# Mutating a minibinder against a phage terminase ATPase subunit

The target was the ATPase subunit of a phage terminase from Salmonella enterica I.

Target sequence: MAKYSDELKEAARTLYIKSWTPKDIAQELNIPPRTIYHWADVGKWASLLPVESVENVIARRIDPCC

Starting binder sequence: PSPDEIVDILAERGVEKLKEEGPEAWDTVIDELAEYPQSIAEEAADNIIDAAEDQLKNNPEAAIKAARKFKEKGLPMAKIAIINRFL

The two are predicted to dock like this:
């Protein structure tokens, strides 16, 4: 049933909130990326992400003319 | 079909559509992904983004539009992947 410790899951959640992709988290913690995607979906981890619009990121990096 | 099989099918279909229709296909591809659970959609999207690296690298306007649409459809990891790799 529980293949991974609560500590490992919490570490993955912390990285997810810091905007690490599941592939990066999976590699760092040596767990399948599917597991990270699954945890994020079930636990609604996307709702925990910082609210930053794509426009804010673009304005900081590349400001399109007009 | 298993989640792995669904992810593979969606990724292959998305890559083919982008190959045939070019950057305009992102709208269709993302709409289709949004019909699936977030876990499946995000993984398939990441695979498609990897495959479409040349397109996104050479067309920042397409990358921006795709990132916006991914965010709008509730797929933030795909958005982050595009921003981090191409923007």
């Amino acid at each position: 049933m529980a293949k991974y410790s609560d500590e490992l899951k919490e570490a993955a959640r912390t990285l997810y909130i810091k905007s690490w992709t599941p592939k990066d988290i999976a590699q760092e913690l040596n767990i399948p990326p599917r597991t990270i995607y699954h945890w994020a979906d079930v636990g609604k981890w996307a709702s925990l992400l910082p609210v930053e619009s794509v426009e804010n990121v673009i304005a900081r990096r590349i400001d399109p003319c007009c | 079909p298993s989640p792995d099989e669904i992810v593979d099918i969606l990724a292959e279909r998305g890559v083919e559509k982008l190959k045939e229709e070019g950057p305009e296909a992102w709208d269709t591809v993302i709409d289709e992904l949004a019909e699936y659970p977030q876990s499946i959609a995000e993984e398939a999207a990441d695979n498609i983004i990897d495959a479409a690296e040349d397109q996104l690298k050479n067309n920042p306007e397409a990358a921006i539009k795709a990132a916006r649409k991914f965010k709008e459809k509730g797929l933030p990891m795909a958005k982050i992947a595009i921003i981090n790799r191409f923007l």

Every gain, loss or lack of change described here was estimated by computation, as were the structures, and none was measured.

## Round 1: E43->M + D46->V + L87->V

Binder E43 formed a salt bridge with target R34 and lay against Y37, binder D46 paired with target K23, and binder L87 made a backbone hydrogen bond to target R61. Changing them to methionine, valine and valine lowered predicted affinity, so the starting design remained the parent sequence. The variant had no reliable binding pose, perhaps because it gave up acids facing basic target residues.

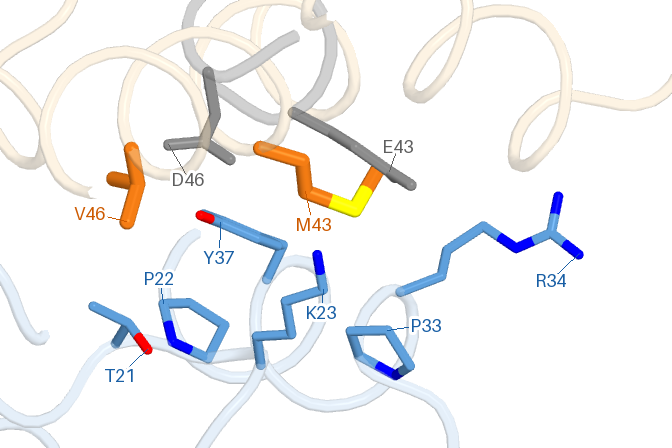
E43->M + D46->V near target K23, R34 and Y37, with old side chains gray, new ones orange and target residues blue. These views use one predicted model apiece and draw its polar contacts as dashes; only those that persist from model to model count as bonds in the text.

## Round 2: E42->R + D46->E

Binder E42 rested on target Y37, while D46 was paired with target K23. The double mutant underperformed in silico and could not be placed with confidence. Arginine may have been repelled by target R34, or the longer glutamate may have fitted target K23 poorly.

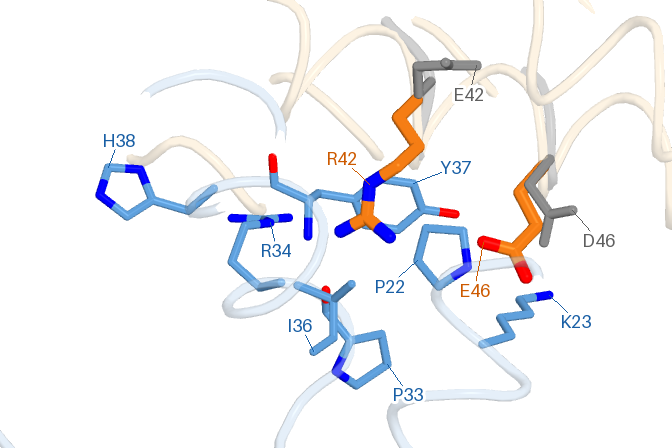
E42->R + D46->E laid onto the parent's pose, near target K23, R34 and Y37.

## Round 3: D4->E + E42->V + E43->R

Binder D4 and E43 both paired with target R34, and E42 and E43 touched target Y37. These mutations were predicted to be damaging. No dependable pose emerged, plausibly because binder R43 put a positive charge beside target R34.

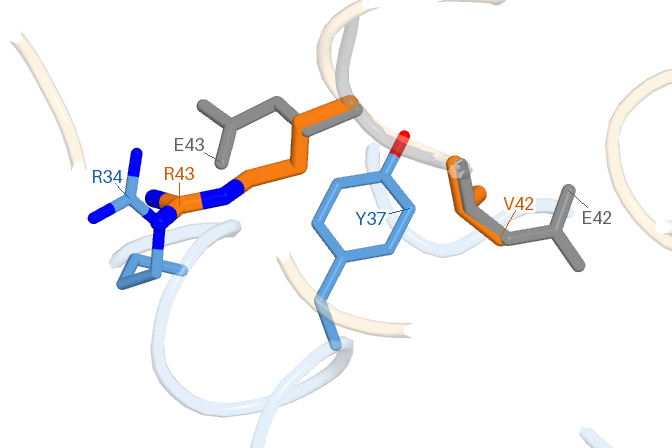
E42->V + E43->R laid onto the parent's pose, beside target R34 and Y37.

## Round 4: D4->W + D50->E

Binder D4 and D50 formed salt bridges with target R34 and K23, respectively. Predicted affinity fell when they were replaced, and the binding mode became uncertain. Tryptophan adds bulk and cannot form a salt bridge, although lengthening D50 may also have mattered.

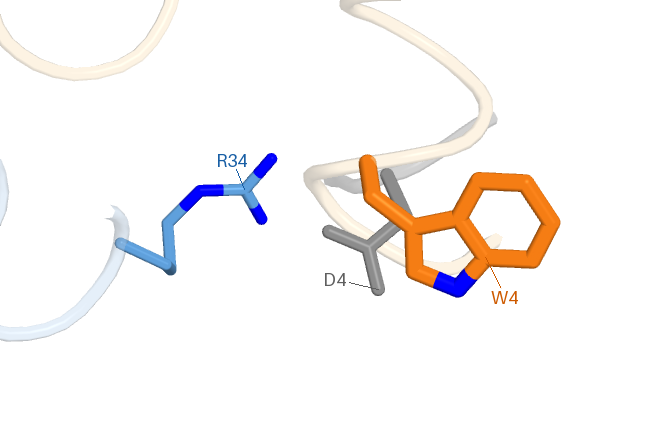
D4->W laid onto the parent's pose, beside target R34.

## Round 5: D50->N + I80->V

Binder D50 paired with target K23, and binder I80 sat against target S19. This variant underperformed in silico, with no well-defined complex. Asparagine removes a charge and valine shortens a packing side chain, and either could explain the loss.

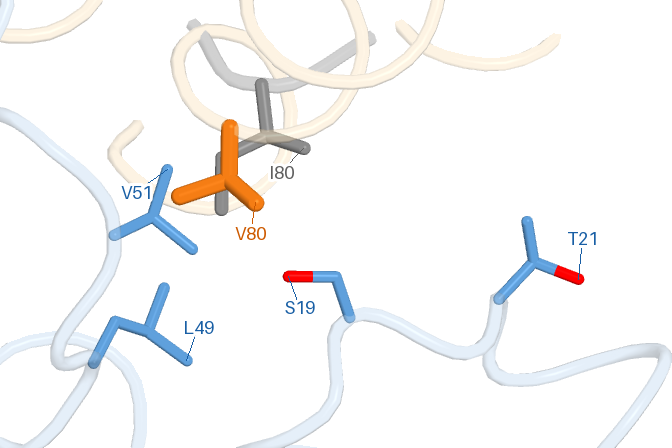
I80->V near target S19, T21 and L49.

## Round 6: D4->K + I80->R + I83->V

Binder D4 paired with target R34, while I80 and I83, in helix 5, touched target S19 and V57. The combination was predicted to be damaging, leaving the starting design as the parent sequence. Its placement was unresolved, but repulsion between binder K4 and target R34 was one possible cause.

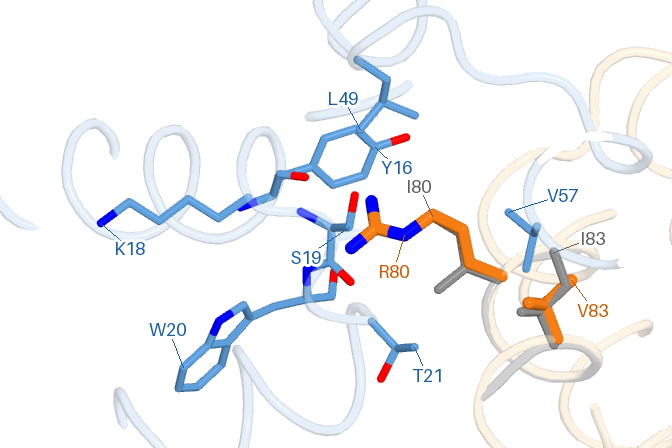
I80->R + I83->V laid onto the parent's pose, near target S19 and V57.

## Round 7: P3->E + E43->M

Binder P3, in helix 1, only grazed target R34, whereas E43, in helix 3, paired with it and touched target Y37. Predicted affinity was higher, and the variant became the parent sequence.

Binder E3 formed a salt bridge with target R34 and both touched and hydrogen-bonded to target H38. Binder M43 lay against target R34 and Y37. Elsewhere, binder S39 reached target H38, and I83 reached target V54. Methionine may suit the aromatic ring and the arginine's aliphatic stem, though neither mutation was tested alone. Its presence here suggested that the valines had contributed to the loss in round 1.

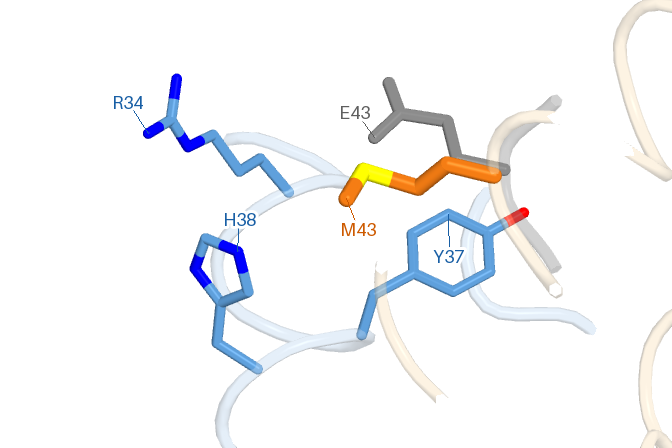
E43->M beside target R34, Y37 and H38.

## Round 8: E3->A + P37->F + Q38->E

Binder E3 engaged target R34 and H38. Binder loop residue P37 brushed target D41, and binder Q38 lightly touched target Y16, A40, D41 and A46. Predicted affinity was far lower after these mutations, and no credible pose remained. Likely contributors included a new acid beside target D41 and a loop deprived of its proline.

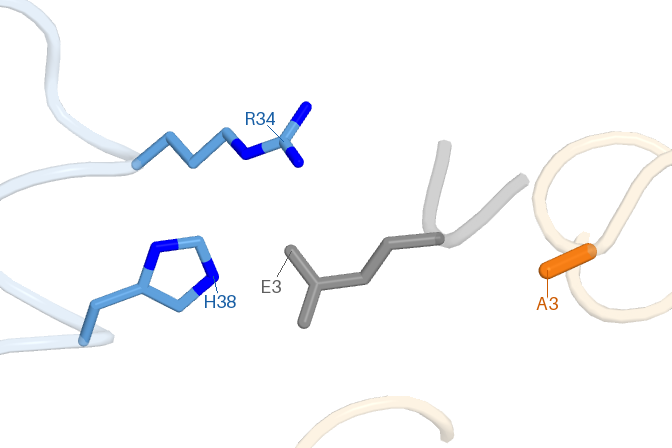
E3->A laid onto the parent's pose, near target R34 and H38.

## Round 9: E3->P + Q38->L + A81->E

Binder E3 contacted target R34 and H38, Q38 skimmed the patch around target D41, and A81 just reached target T21. The mutations were predicted to be tolerated, with about the same affinity, and were not carried forward.

The restored proline had no stable contact, but binder L38 leaned on target D41 and E81 paired with target K23. Binder R85 came close to that like-charged lysine, and S39 lost target H38. Gains and losses may have cancelled.

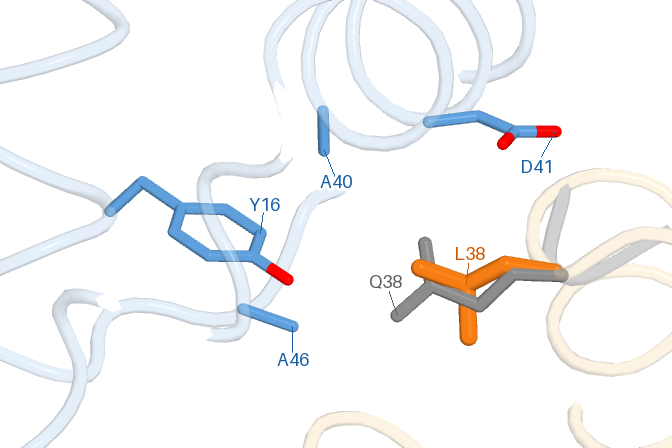
Q38->L among target Y16, A40, D41 and A46.

## Round 10: Q38->K + M43->E

Binder Q38 made glancing contact around target D41, and M43 covered target R34 and Y37. The variant underperformed heavily in silico and lacked a trustworthy pose. This fitted a preference for methionine at position 43, although the new lysine could also have been responsible.

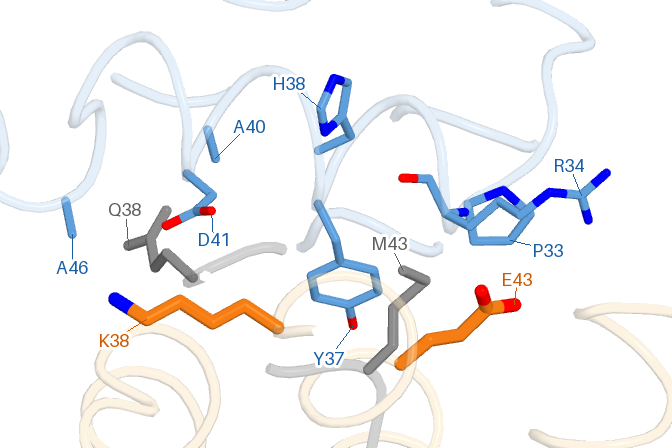
Q38->K + M43->E near target R34, Y37 and D41.

## Round 11: P1->S + E3->S

Binder P1 had no lasting target contact, while E3 engaged target R34 and H38. The two serines were predicted to be advantageous and entered the parent sequence.

Binder S1 still had no steady partner, and S3 hydrogen-bonded to target R34. Binder Q38 gained a backbone hydrogen bond to target D41, while S39 lost target H38. A salt bridge from position 3 thus appeared dispensable, perhaps because binder D4 already supplied one.

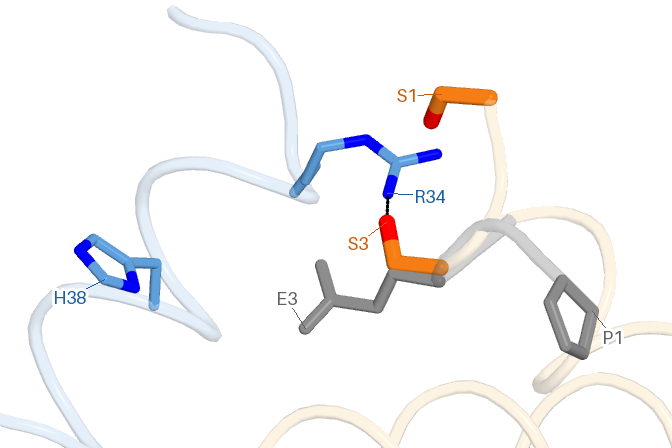
P1->S + E3->S with target R34 and H38.

## Round 12: P76->L + M77->N

In helix 5, binder P76 sat against target A46 and L49, and M77 against target Y16, T21 and P22. Replacing both was predicted to be severely damaging. No convincing complex formed, possibly because a short, polar asparagine could not cover this largely nonpolar patch.

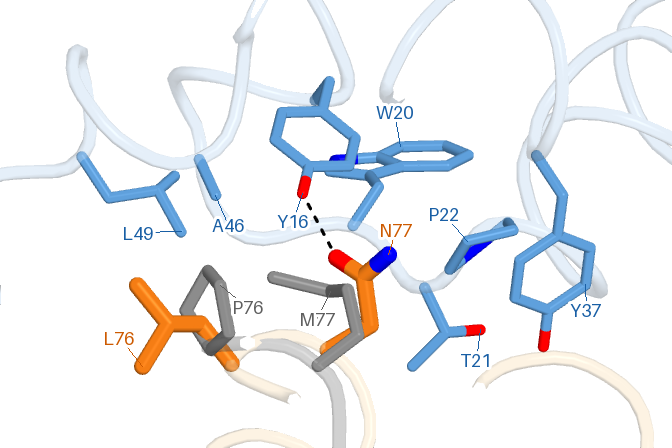
P76->L + M77->N near target Y16, P22, A46 and L49.

## Round 13: S3->K + M77->W

Binder S3 hydrogen-bonded to target R34, and M77 nestled against target Y16, T21 and P22. Predicted affinity dropped sharply, and the pose was uncertain. Lysine may have repelled target R34, and the rigid tryptophan may have been too large for methionine's site.

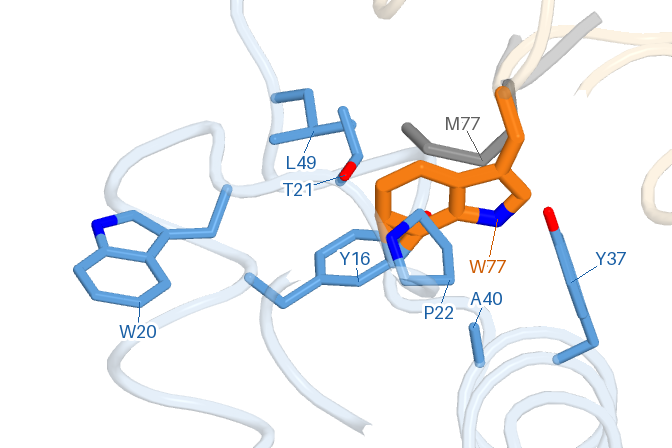
M77->W among target Y16, T21 and P22.

## Round 14: Q38->V + L87->V

Binder Q38 made a backbone hydrogen bond to target D41, and L87 touched target I58. With both changed to valine, the design underperformed in silico.

Binder V38 hardly reached target D41, and V87 lay against target R61 instead of I58. Packing was also lost between binder D46 and target K23, and between binder A67 and target V54. Beta-branched valine may have sat poorly in helix 3, though the two effects were not separated.

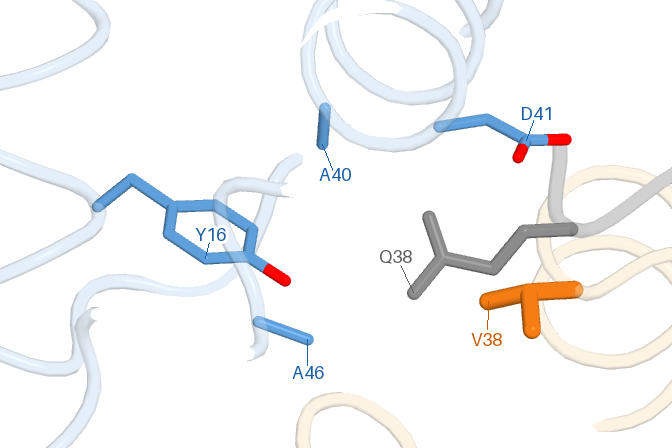
Q38->V near target Y16, A40, D41 and A46.

## Round 15: E12->K + K71->A + I83->L

Binder E12 had no persistent target contact, K71 grazed target E52 and S53, and I83 touched target V54, V57 and R61. The triple mutant outperformed the parent sequence in silico and replaced it.

Binder L83 kept target V57 and made a backbone hydrogen bond to target R61, while K12 and A71 had no steady partners. Binder D46 lost its packing against target K23, as did L87 against target I58. Leucine may have seated helix 5 better, but these mixed contacts did not clearly explain the gain.

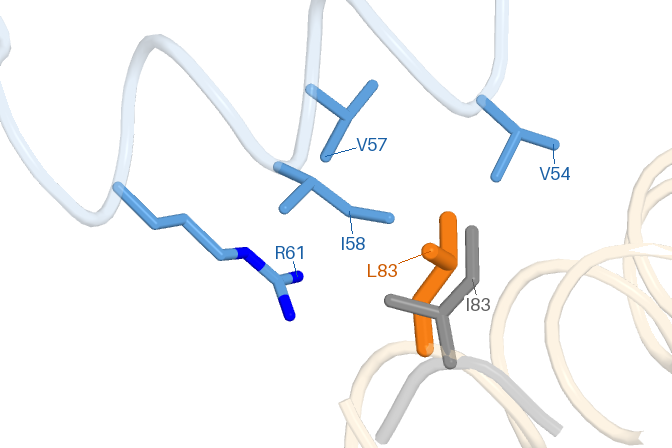
I83->L beside target V54, V57, I58 and R61.

## Round 16: P76->L + L83->V

Binder P76 rested on target A46 and L49, while L83 contacted target V57 and R61. Predicted affinity was lower, and the parent sequence was retained.

Binder L76 kept target L49 but lost A46. Binder V83 preserved leucine's contacts, and L87 regained target I58. Losing proline's compact fit was a plausible cause, although the smaller valine may have contributed.

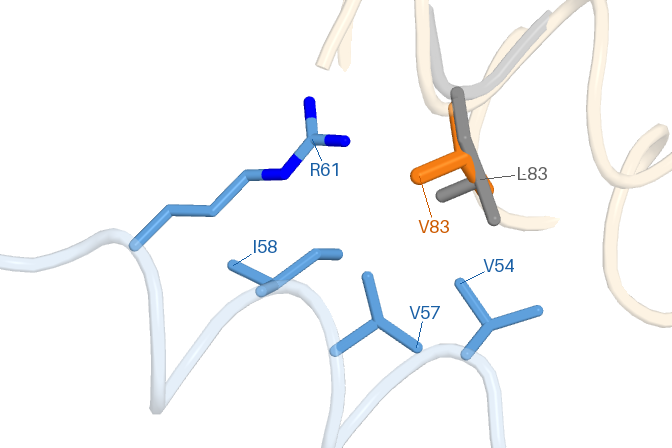
L83->V beside target V54, V57, I58 and R61.

## The final design and what the predictions favored

The best design came from round 15, with predicted affinity far higher than the start. Overall, it carried P1->S + P3->S + E12->K + E43->M + K71->A + I83->L, and its interface was modelled with confidence.

Final binder sequence: SSSDEIVDILAKRGVEKLKEEGPEAWDTVIDELAEYPQSIAEMAADNIIDAAEDQLKNNPEAAIKAARKFAEKGLPMAKIAILNRFL

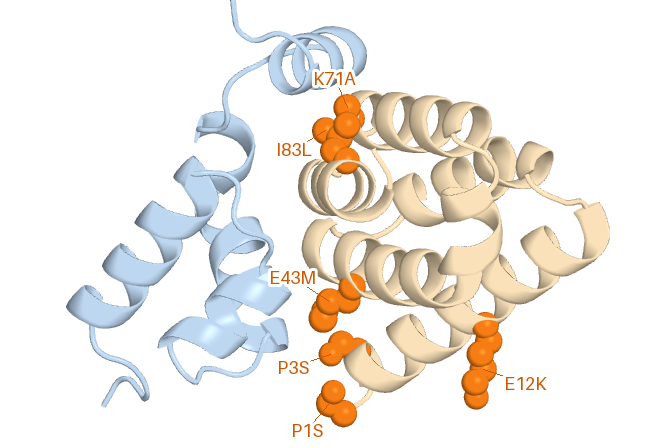
The final complex, with the target pale blue, the binder pale orange and side chains that differ from the start as orange spheres.

The predictions favored complementary charges: binder D4 facing target R34, D46 and D50 facing target K23, and R68 facing target E55. Nearby, they favored serine at binder position 3, methionine at 43 against target R34 and Y37, and hydrogen bonds from binder Q38 and S39 to target D41.

Nonpolar side chains carried much of the remaining interface. Binder P76 and M77 covered the patch around target Y16, P22, A46 and L49, with I80 on target S19. Binder I64, A67 and L83 met target I58, V54 and V57, respectively, while L83 and N84 hydrogen-bonded to target R61.

Because mutations always came in groups, the features to avoid were inferred. The predictions disfavored variants with positive charge near target R34, loss of the acids facing target K23, a charged residue or valine at binder position 38, leucine at 76, asparagine or tryptophan at 77, or valine at 80, 83 or 87.